Researcher: The target is mitochondrial flavin prenyltransferase PAD1.

Target sequence: MTGATGTVLGIKLLIALRRLNVETHLVISKWAEQTLKYETDYHPSNVRALADHVYNINDMAAAISSGSFRVDGMIVVPCSMKTLASISTGLCDDLISRAADVMLKERRRLVLVARETPLSEIHLRNMLDVTRAGAIVFPPVPAYYIRPASVDDLVNQSVGRMLDLMHVQK

Starting minibinder: SEAEVRRADNRVLLNLVKKSPYLREYLREQGLERVLEEEVMDRVLADEAAADRLMAGLRKRRGENRTVSVVIIAD

Modelled complex:
Amino acid sequence: MTGATGTVLGIKLLIALRRLNVETHLVISKWAEQTLKYETDYHPSNVRALADHVYNINDMAAAISSGSFRVDGMIVVPCSMKTLASISTGLCDDLISRAADVMLKERRRLVLVARETPLSEIHLRNMLDVTRAGAIVFPPVPAYYIRPASVDDLVNQSVGRMLDLMHVQK
Amino acid sequence: SEAEVRRADNRVLLNLVKKSPYLREYLREQGLERVLEEEVMDRVLADEAAADRLMAGLRKRRGENRTVSVVIIAD
């Protein structure tokens, strides 16, 4: 899965959440903005317009950095191994890792869409650590038995599962 | 136009519903699974009132009206 494909997962999820009347709080990294500009038909301003609230990755005073701000779920899509490692250790050096840390300490739903392959032992250990802390690690591995008709069909398969994970009550 | 954008977004959602067992099961329970067929989908989404009712049902199935989600699009 390319970086552009991973970013499209997030965009399709935002569109779906808006149609489902879910209040969305968006952080988009500078890397993701560059990927959108150079590798897709999406412009970062159009992506920001899909969300109800948008935050800068360095805004440590954002509402989502506080446990007192109620959030029902969080998803990082895609989630780099760097971000995963920061979450697994509680580093909290940017808004993304801080907001994830808040979700874990408040026992709220956290989904990490990890797109690294192959995986090192260090990657696997960090994934185990975040899982033990309460996160859901979701690698977007193609389901071979689906017989997908297109790349878009594979993307929709992953986003449909992500949508279920974000809003299935337990 | 706003209506055209809303119709396109509704189509994105319904194509995702094809891949969401939870939401697809809701449509089946309501006798509406055929909406996921392309020709039926086109007709339903062109009718704004029918589309609004379908979306309202899906919103209720996905949870409470005040659901808040954080979405990170990041490396």

Modeller: All structures and outcomes here are computed predictions, plausible but unverified by measurement.

Researcher: Would changing binder leucine 16 to asparagine and serine 20 to lysine make it bind less well?

Modeller: Yes, far less well, by prediction. Leu16 rests against target Asn156 and Val159, while Ser20 touches target Gly160 and hydrogen-bonds to Asp164. The candidate cannot be placed reliably, so losing those interactions is only a possible cause.

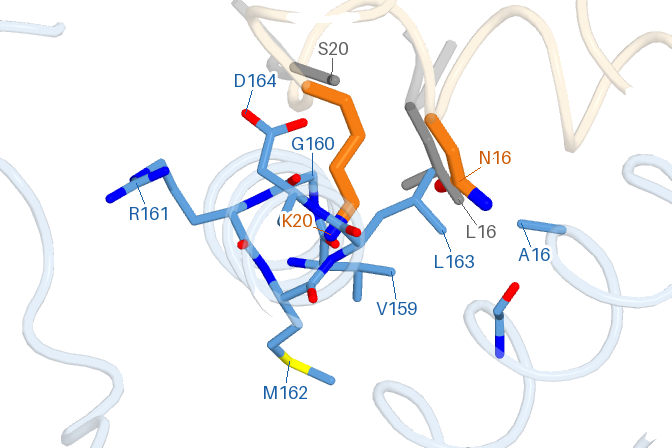
Leucine 16 to asparagine and serine 20 to lysine, overlaid on the earlier pose near target Val159, Gly160 and Asp164, with old side chains gray, new ones orange and target residues blue. These views use one predicted model apiece and draw its polar contacts as dashes; a bond that most other predictions lack is treated as absent in the text.

Researcher: Imagine arginine 59 to lysine with valine 71 to leucine. How does affinity compare?

Modeller: Predicted affinity is lower. Lys59 keeps contact with target Leu20 but loses Asn21 and the hydrogen bond to Arg19's backbone. That may outweigh Leu71's new contacts with target Gly10, Leu13 and Leu14.

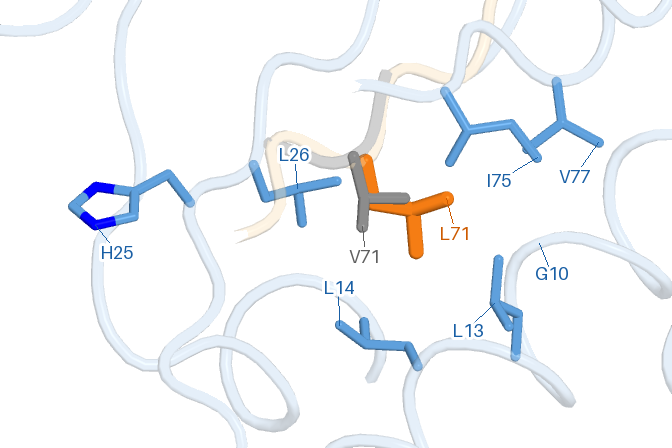
Valine 71 to leucine, beside target Gly10, Leu13 and Leu14.

Researcher: Is binding tighter or looser with valine 12 to threonine and isoleucine 73 to aspartate?

Modeller: Looser, in the model. Polar Thr12 gives up valine's hydrophobic contact with target Ile15. Asp73 hydrogen-bonds to target Ser80 and Thr83, but the binder shifts, and its Asp9 loses a salt bridge to target Arg18.

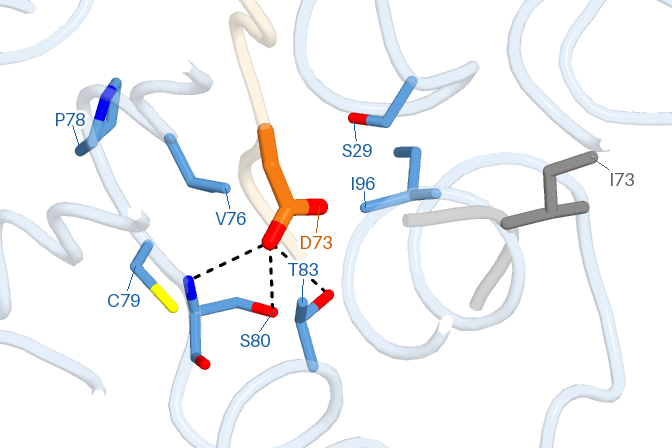
Isoleucine 73 to aspartate near target Ser80 and Thr83, with the old binder overlaid on the new pose.

Researcher: Will valine 68 to lysine and isoleucine 73 to tyrosine engage the target more strongly?

Modeller: No, predicted binding is far weaker. Both sit on the binder's strand, where Val68 makes a backbone hydrogen bond to target Asp72 and Ile73 grazes target Val27. Added charge or bulk may fit poorly, but no dependable pose shows which.

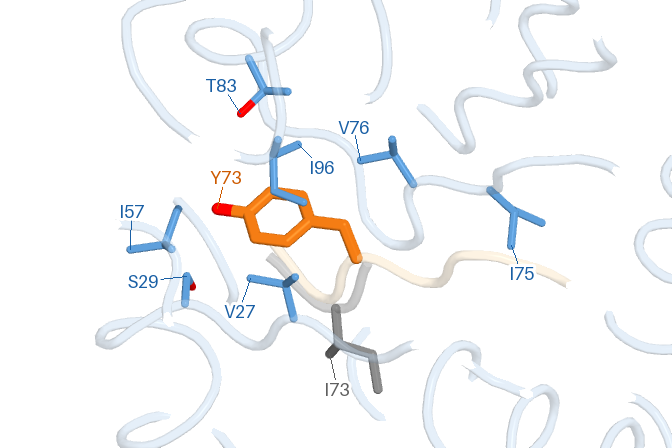
Isoleucine 73 to tyrosine, among target Val27, Val76 and Ile96.

Researcher: Would leucine 16 to phenylalanine with proline 21 to histidine weaken binding?

Modeller: Yes, greatly, the model predicts. An aromatic ring may crowd Leu16's place against target Asn156 and Val159, while removing Pro21, which only brushes target Asp164, could alter the start of the binder's second helix. The candidate's placement is uncertain.

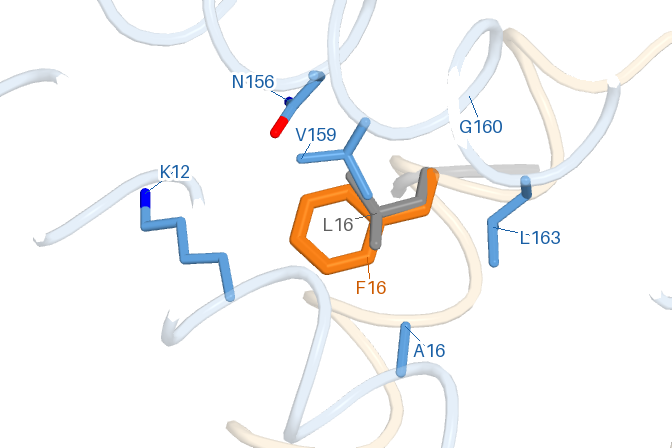
Leucine 16 to phenylalanine, near target Asn156 and Val159.

Researcher: Suppose the replacements are arginine 59 to tyrosine and alanine 74 to serine. What happens to affinity?

Modeller: It is expected to fall sharply. Tyrosine may not reproduce Arg59's hydrogen bond to the backbone of target Arg19, and Ala74 has little contact to lose. Without a trustworthy pose, neither can be singled out.

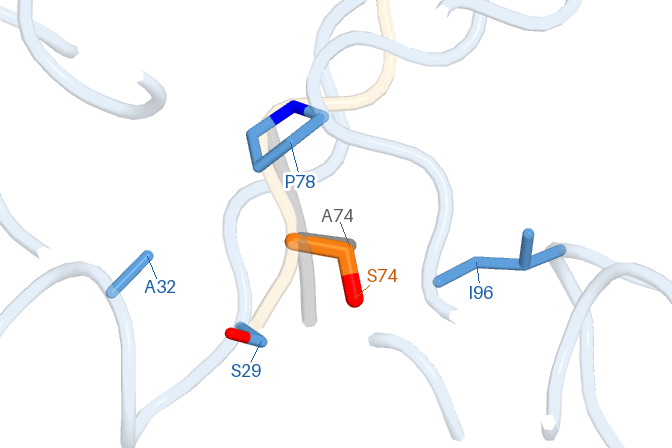
Alanine 74 to serine, beside target Ser29, Ala32 and Pro78.

Researcher: Is a candidate with aspartate 9 to glutamate and lysine 19 to glycine tighter or looser?

Modeller: Far tighter, by prediction, and it becomes the working design. Glu9 retains aspartate's contacts with target Ile15, Arg18 and Arg19. Gly19 trades lysine's salt bridge to target Asp153 for a backbone hydrogen bond with Arg161, perhaps because glycine permits a closer approach. Binder Tyr22 also gains contact with target His167, and binder Arg66 with target Asn21. Either replacement could be responsible.

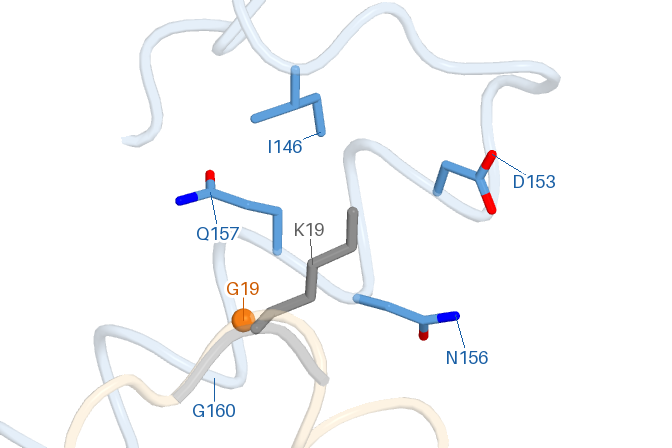
Lysine 19 to glycine, near target Asp153, Asn156 and Gln157.

Researcher: Will isoleucine 72 to methionine and isoleucine 73 to phenylalanine strengthen that binding?

Modeller: No, modelled binding weakens. In the working design, both isoleucines make hydrophobic contacts and pair their backbones with target strands. Met72 takes over Ile73's contacts with target Thr7, Gly10 and Leu26, while Phe73 moves toward target Thr83 and Ile96. This suggests the strand slips by one residue.

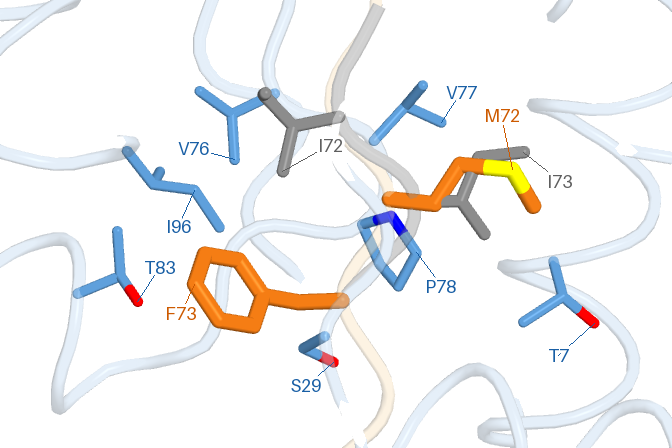
Isoleucine 72 to methionine and isoleucine 73 to phenylalanine near target Thr7 and Ile96, with the old binder overlaid on the new pose.

Researcher: Would arginine 6 to proline with threonine 67 to isoleucine bind less well than the working design?

Modeller: Yes, far less well in the prediction. Position 6 largely loses contact with target Arg19, and proline may disturb the binder's first helix. Ile67 loses threonine's backbone pairing with target Glu23, and neighbouring Arg66 lets go of target Asn21 and Glu23.

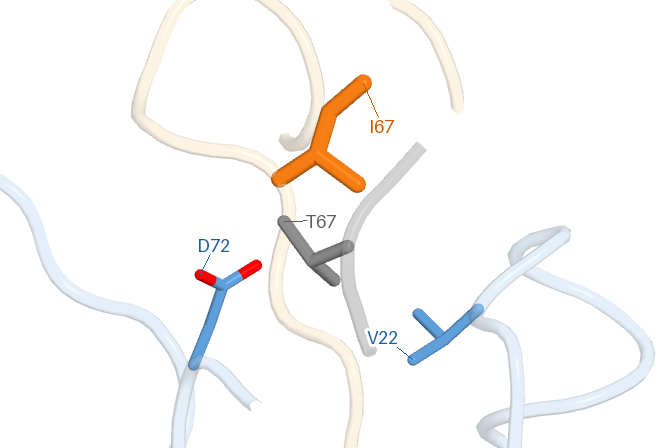
Threonine 67 to isoleucine, beside target Val22 and Asp72.

Researcher: Imagine only arginine 62 to lysine and aspartate 75 to glutamate. How does affinity compare?

Modeller: Computed affinity is much lower, although both charges are preserved. Lys62 still touches target Leu20 and His167, but Glu75 loses aspartate's contacts with target Trp31 and Ala32 and its salt bridge to Arg115. Binder Arg66 also releases target Asn21, which may contribute.

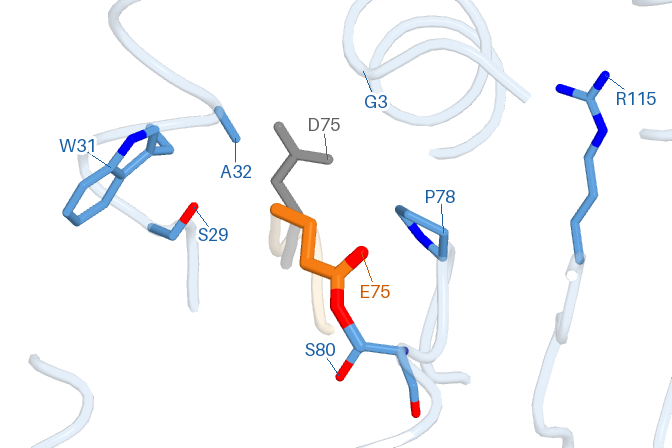
Aspartate 75 to glutamate, near target Trp31, Ser80 and Arg115.

Researcher: Do proline 21 to aspartate and isoleucine 73 to aspartate make binding tighter or looser?

Modeller: Neither; predicted affinity roughly matches the working design, which stays. In a shifted pose, Asp73 exchanges isoleucine's packing against target Leu26 and Ile28 for hydrogen bonds to Ser80 and Thr83. Asp21 gains a backbone hydrogen bond to target Asp164 but brings like charges together. Gains and losses may cancel.

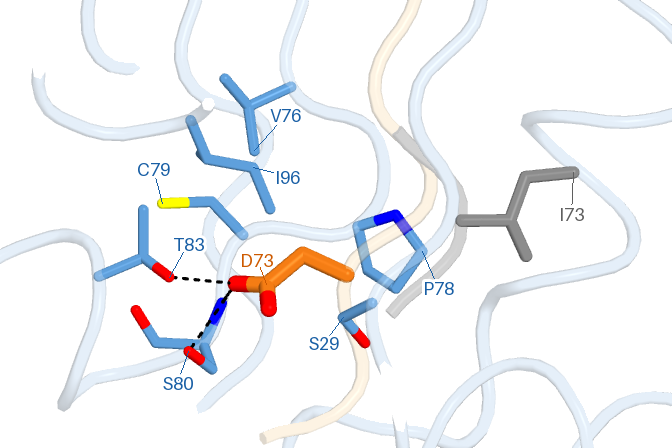
Isoleucine 73 to aspartate near target Pro78, Ser80 and Thr83, with the old binder overlaid on the new pose.

Researcher: Will serine 20 to methionine and arginine 62 to leucine engage the target more strongly?

Modeller: No, less strongly, the model suggests. Met20 lacks serine's hydroxyl and loses its hydrogen bond to target Asp164, while Leu62 touches target Gln169 in place of His167. The binder moves, breaking backbone hydrogen bonds from Gly19 to target Arg161 and from Tyr22 to target Asp164.

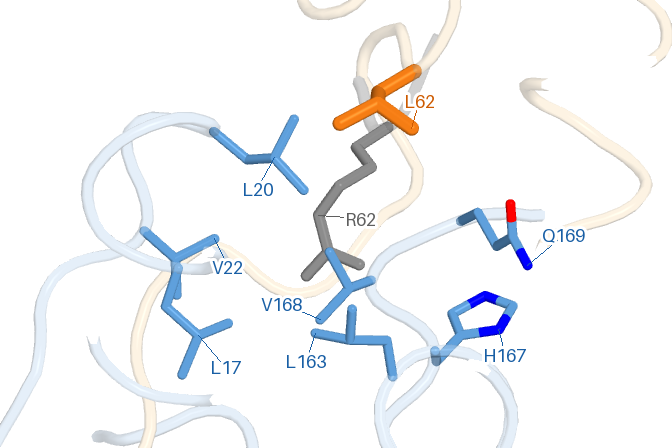
Arginine 62 to leucine, near target Leu20, His167 and Gln169.

Researcher: Would threonine 67 to proline with serine 69 to isoleucine bind less well?

Modeller: Yes, predicted binding is far poorer. Both positions keep their backbone pairing, and although Pro67 loses contact with target Asp72, Ile69 picks it up, along with target Val22, Gly73 and Met166. The contacts do not explain this drop.

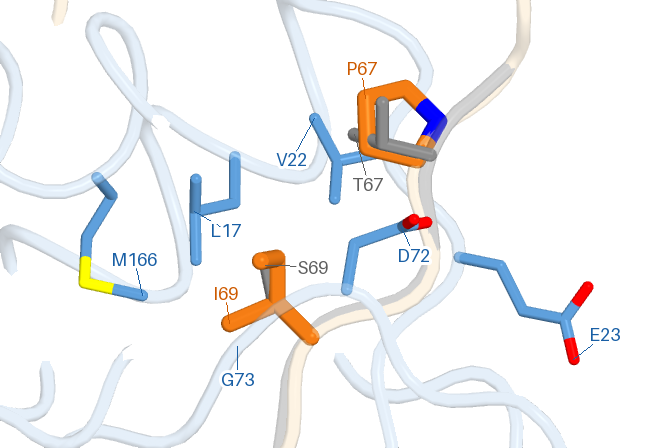
Threonine 67 to proline and serine 69 to isoleucine, beside target Glu23, Asp72 and Met166.

Researcher: Picture glutamate 9 to aspartate with leucine 23 to isoleucine. Where does affinity go?

Modeller: Far lower, by computation, with no reliable pose. Glu9 forms a salt bridge with target Arg18, but so does aspartate in the starting design. Leu23 only skims target Leu20, Leu163 and Asp164. These contacts leave the cause open.

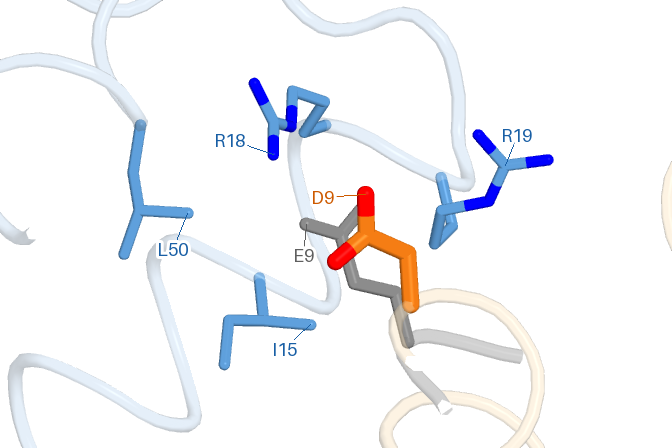
Glutamate 9 to aspartate, overlaid on the earlier pose near target Ile15, Arg18 and Arg19.

Researcher: Is the candidate with glycine 19 to threonine and tyrosine 22 to lysine tighter or looser?

Modeller: Much looser, as modelled. Threonine's branched side chain might obstruct the backbone approach to target Arg161, and lysine removes the tyrosine that lies against and hydrogen-bonds to target His167. Both are inferences, since the candidate finds no convincing placement.

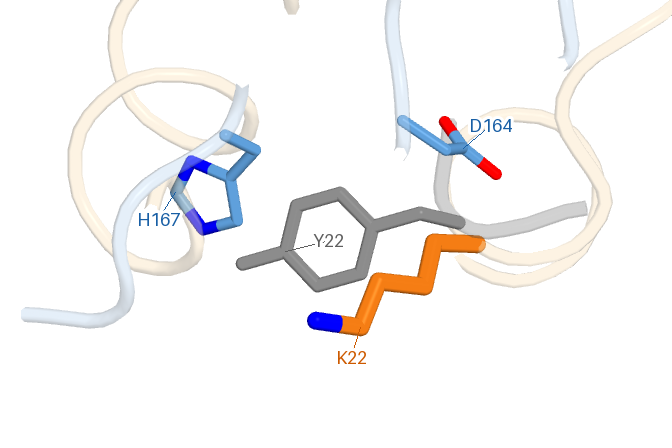
Tyrosine 22 to lysine, overlaid on the earlier pose beside target Asp164 and His167.

Researcher: Will leucine 16 to valine and aspartate 75 to glutamine strengthen binding?

Modeller: Yes, predicted binding is stronger, and both join the working design. Val16 keeps contact with target Val159 but drops Lys12 and Asn156. Gln75 keeps target Trp31 but loses Ser29, Ala32 and the Arg115 salt bridge. A smaller residue 16 may sit more comfortably, though the contacts alone do not explain the gain.

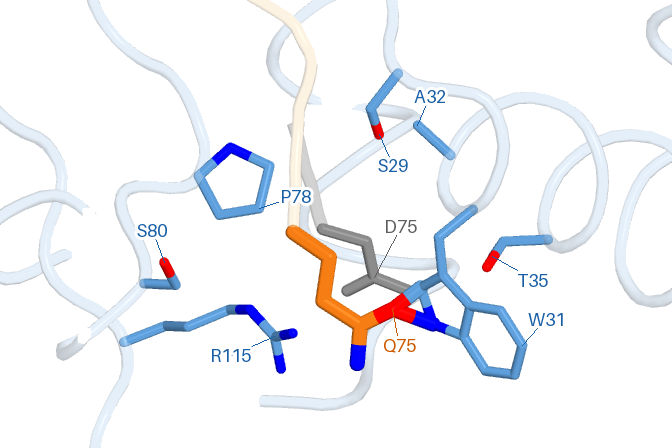
Aspartate 75 to glutamine, near target Ser29, Trp31 and Arg115.

Researcher: Would valine 16 to isoleucine with leucine 58 to tyrosine bind less well than that?

Modeller: Yes, the model expects far weaker binding. Ile16 reaches target Lys12 and Asn156, and Tyr58 presses on target Leu20, which leucine only grazes. However, binder Gly19 loses its hydrogen bond to target Arg161, and binder Ser20 leaves target Gly160. Extra bulk may prop the surfaces apart.

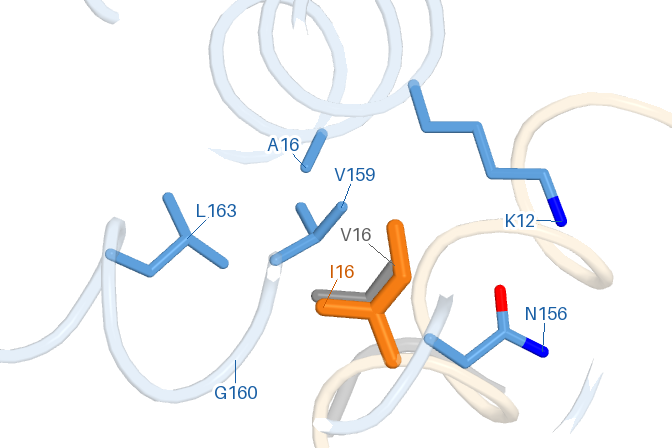
Valine 16 to isoleucine, among target Lys12, Asn156 and Val159.

Researcher: Imagine proline 21 to aspartate and isoleucine 73 to aspartate on this working design. How does affinity compare?

Modeller: Predicted affinity is roughly unchanged, so neither is kept. The pose shifts again, with Asp73 trading hydrophobic packing for hydrogen bonds to target Ser80 and Thr83. Asp21's backbone hydrogen bond to target Asp164 may again be offset by charge repulsion.

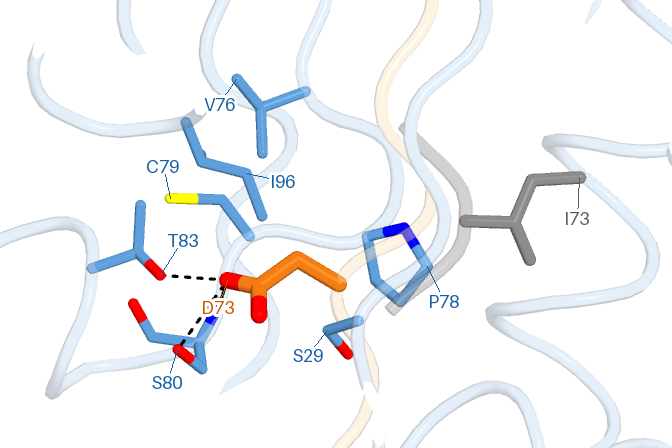
Isoleucine 73 to aspartate beside target Ser80 and Thr83, with the old binder overlaid on the new pose.

Researcher: Which design ranks best overall?

Modeller: The one carrying Glu9, Val16, Gly19 and Gln75, predicted to bind far better than the start.

Its sequence: SEAEVRRAENRVLLNVVKGSPYLREYLREQGLERVLEEEVMDRVLADEAAADRLMAGLRKRRGENRTVSVVIIAQ

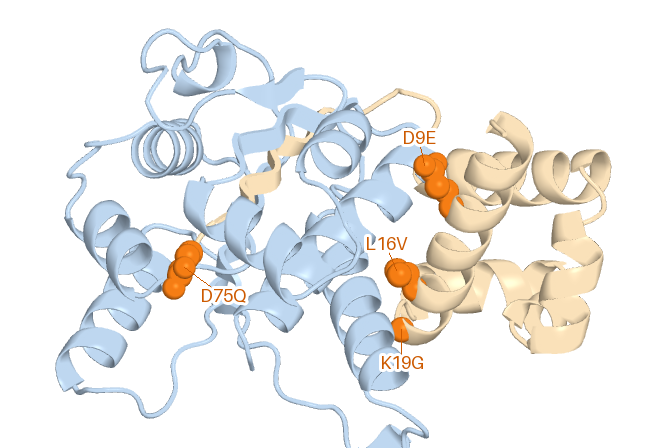
The whole final complex, with the target pale blue, the binder pale orange and side chains that differ from the start as orange spheres.

Researcher: What does this target want from a binder?

Modeller: The predictions favor helices that fit closely against the target's helices, plus a strand paired with its strands. Because replacements come in pairs, individual preferences remain inferences.

On the binder's first helix, they favor acidic Glu9 facing target Arg18, hydrophobic Val12 and Leu13 against target Ile15 and Leu20, and compact valine at 16 against target Val159. Binder Gly19, small polar Ser20 and aromatic Tyr22 meet target Arg161, Asp164 and His167. Binder arginines 59, 62 and 66 hold the region around target Leu20 and Asn21.

Binder residues 67 to 73 supply backbone pairing, with valines at 68, 70 and 71 and isoleucines at 72 and 73 adding hydrophobic packing. Aspartate at 73 is tolerated alongside Asp21, in a shifted pose, and neutral Gln75 suffices beside target Trp31.

The predictions argue against extra bulk at binder positions 16, 19 and 20, aromatic rings at 73, and prolines at 6 or 67. They also caution against assuming that a replacement is harmless because it keeps the same charge.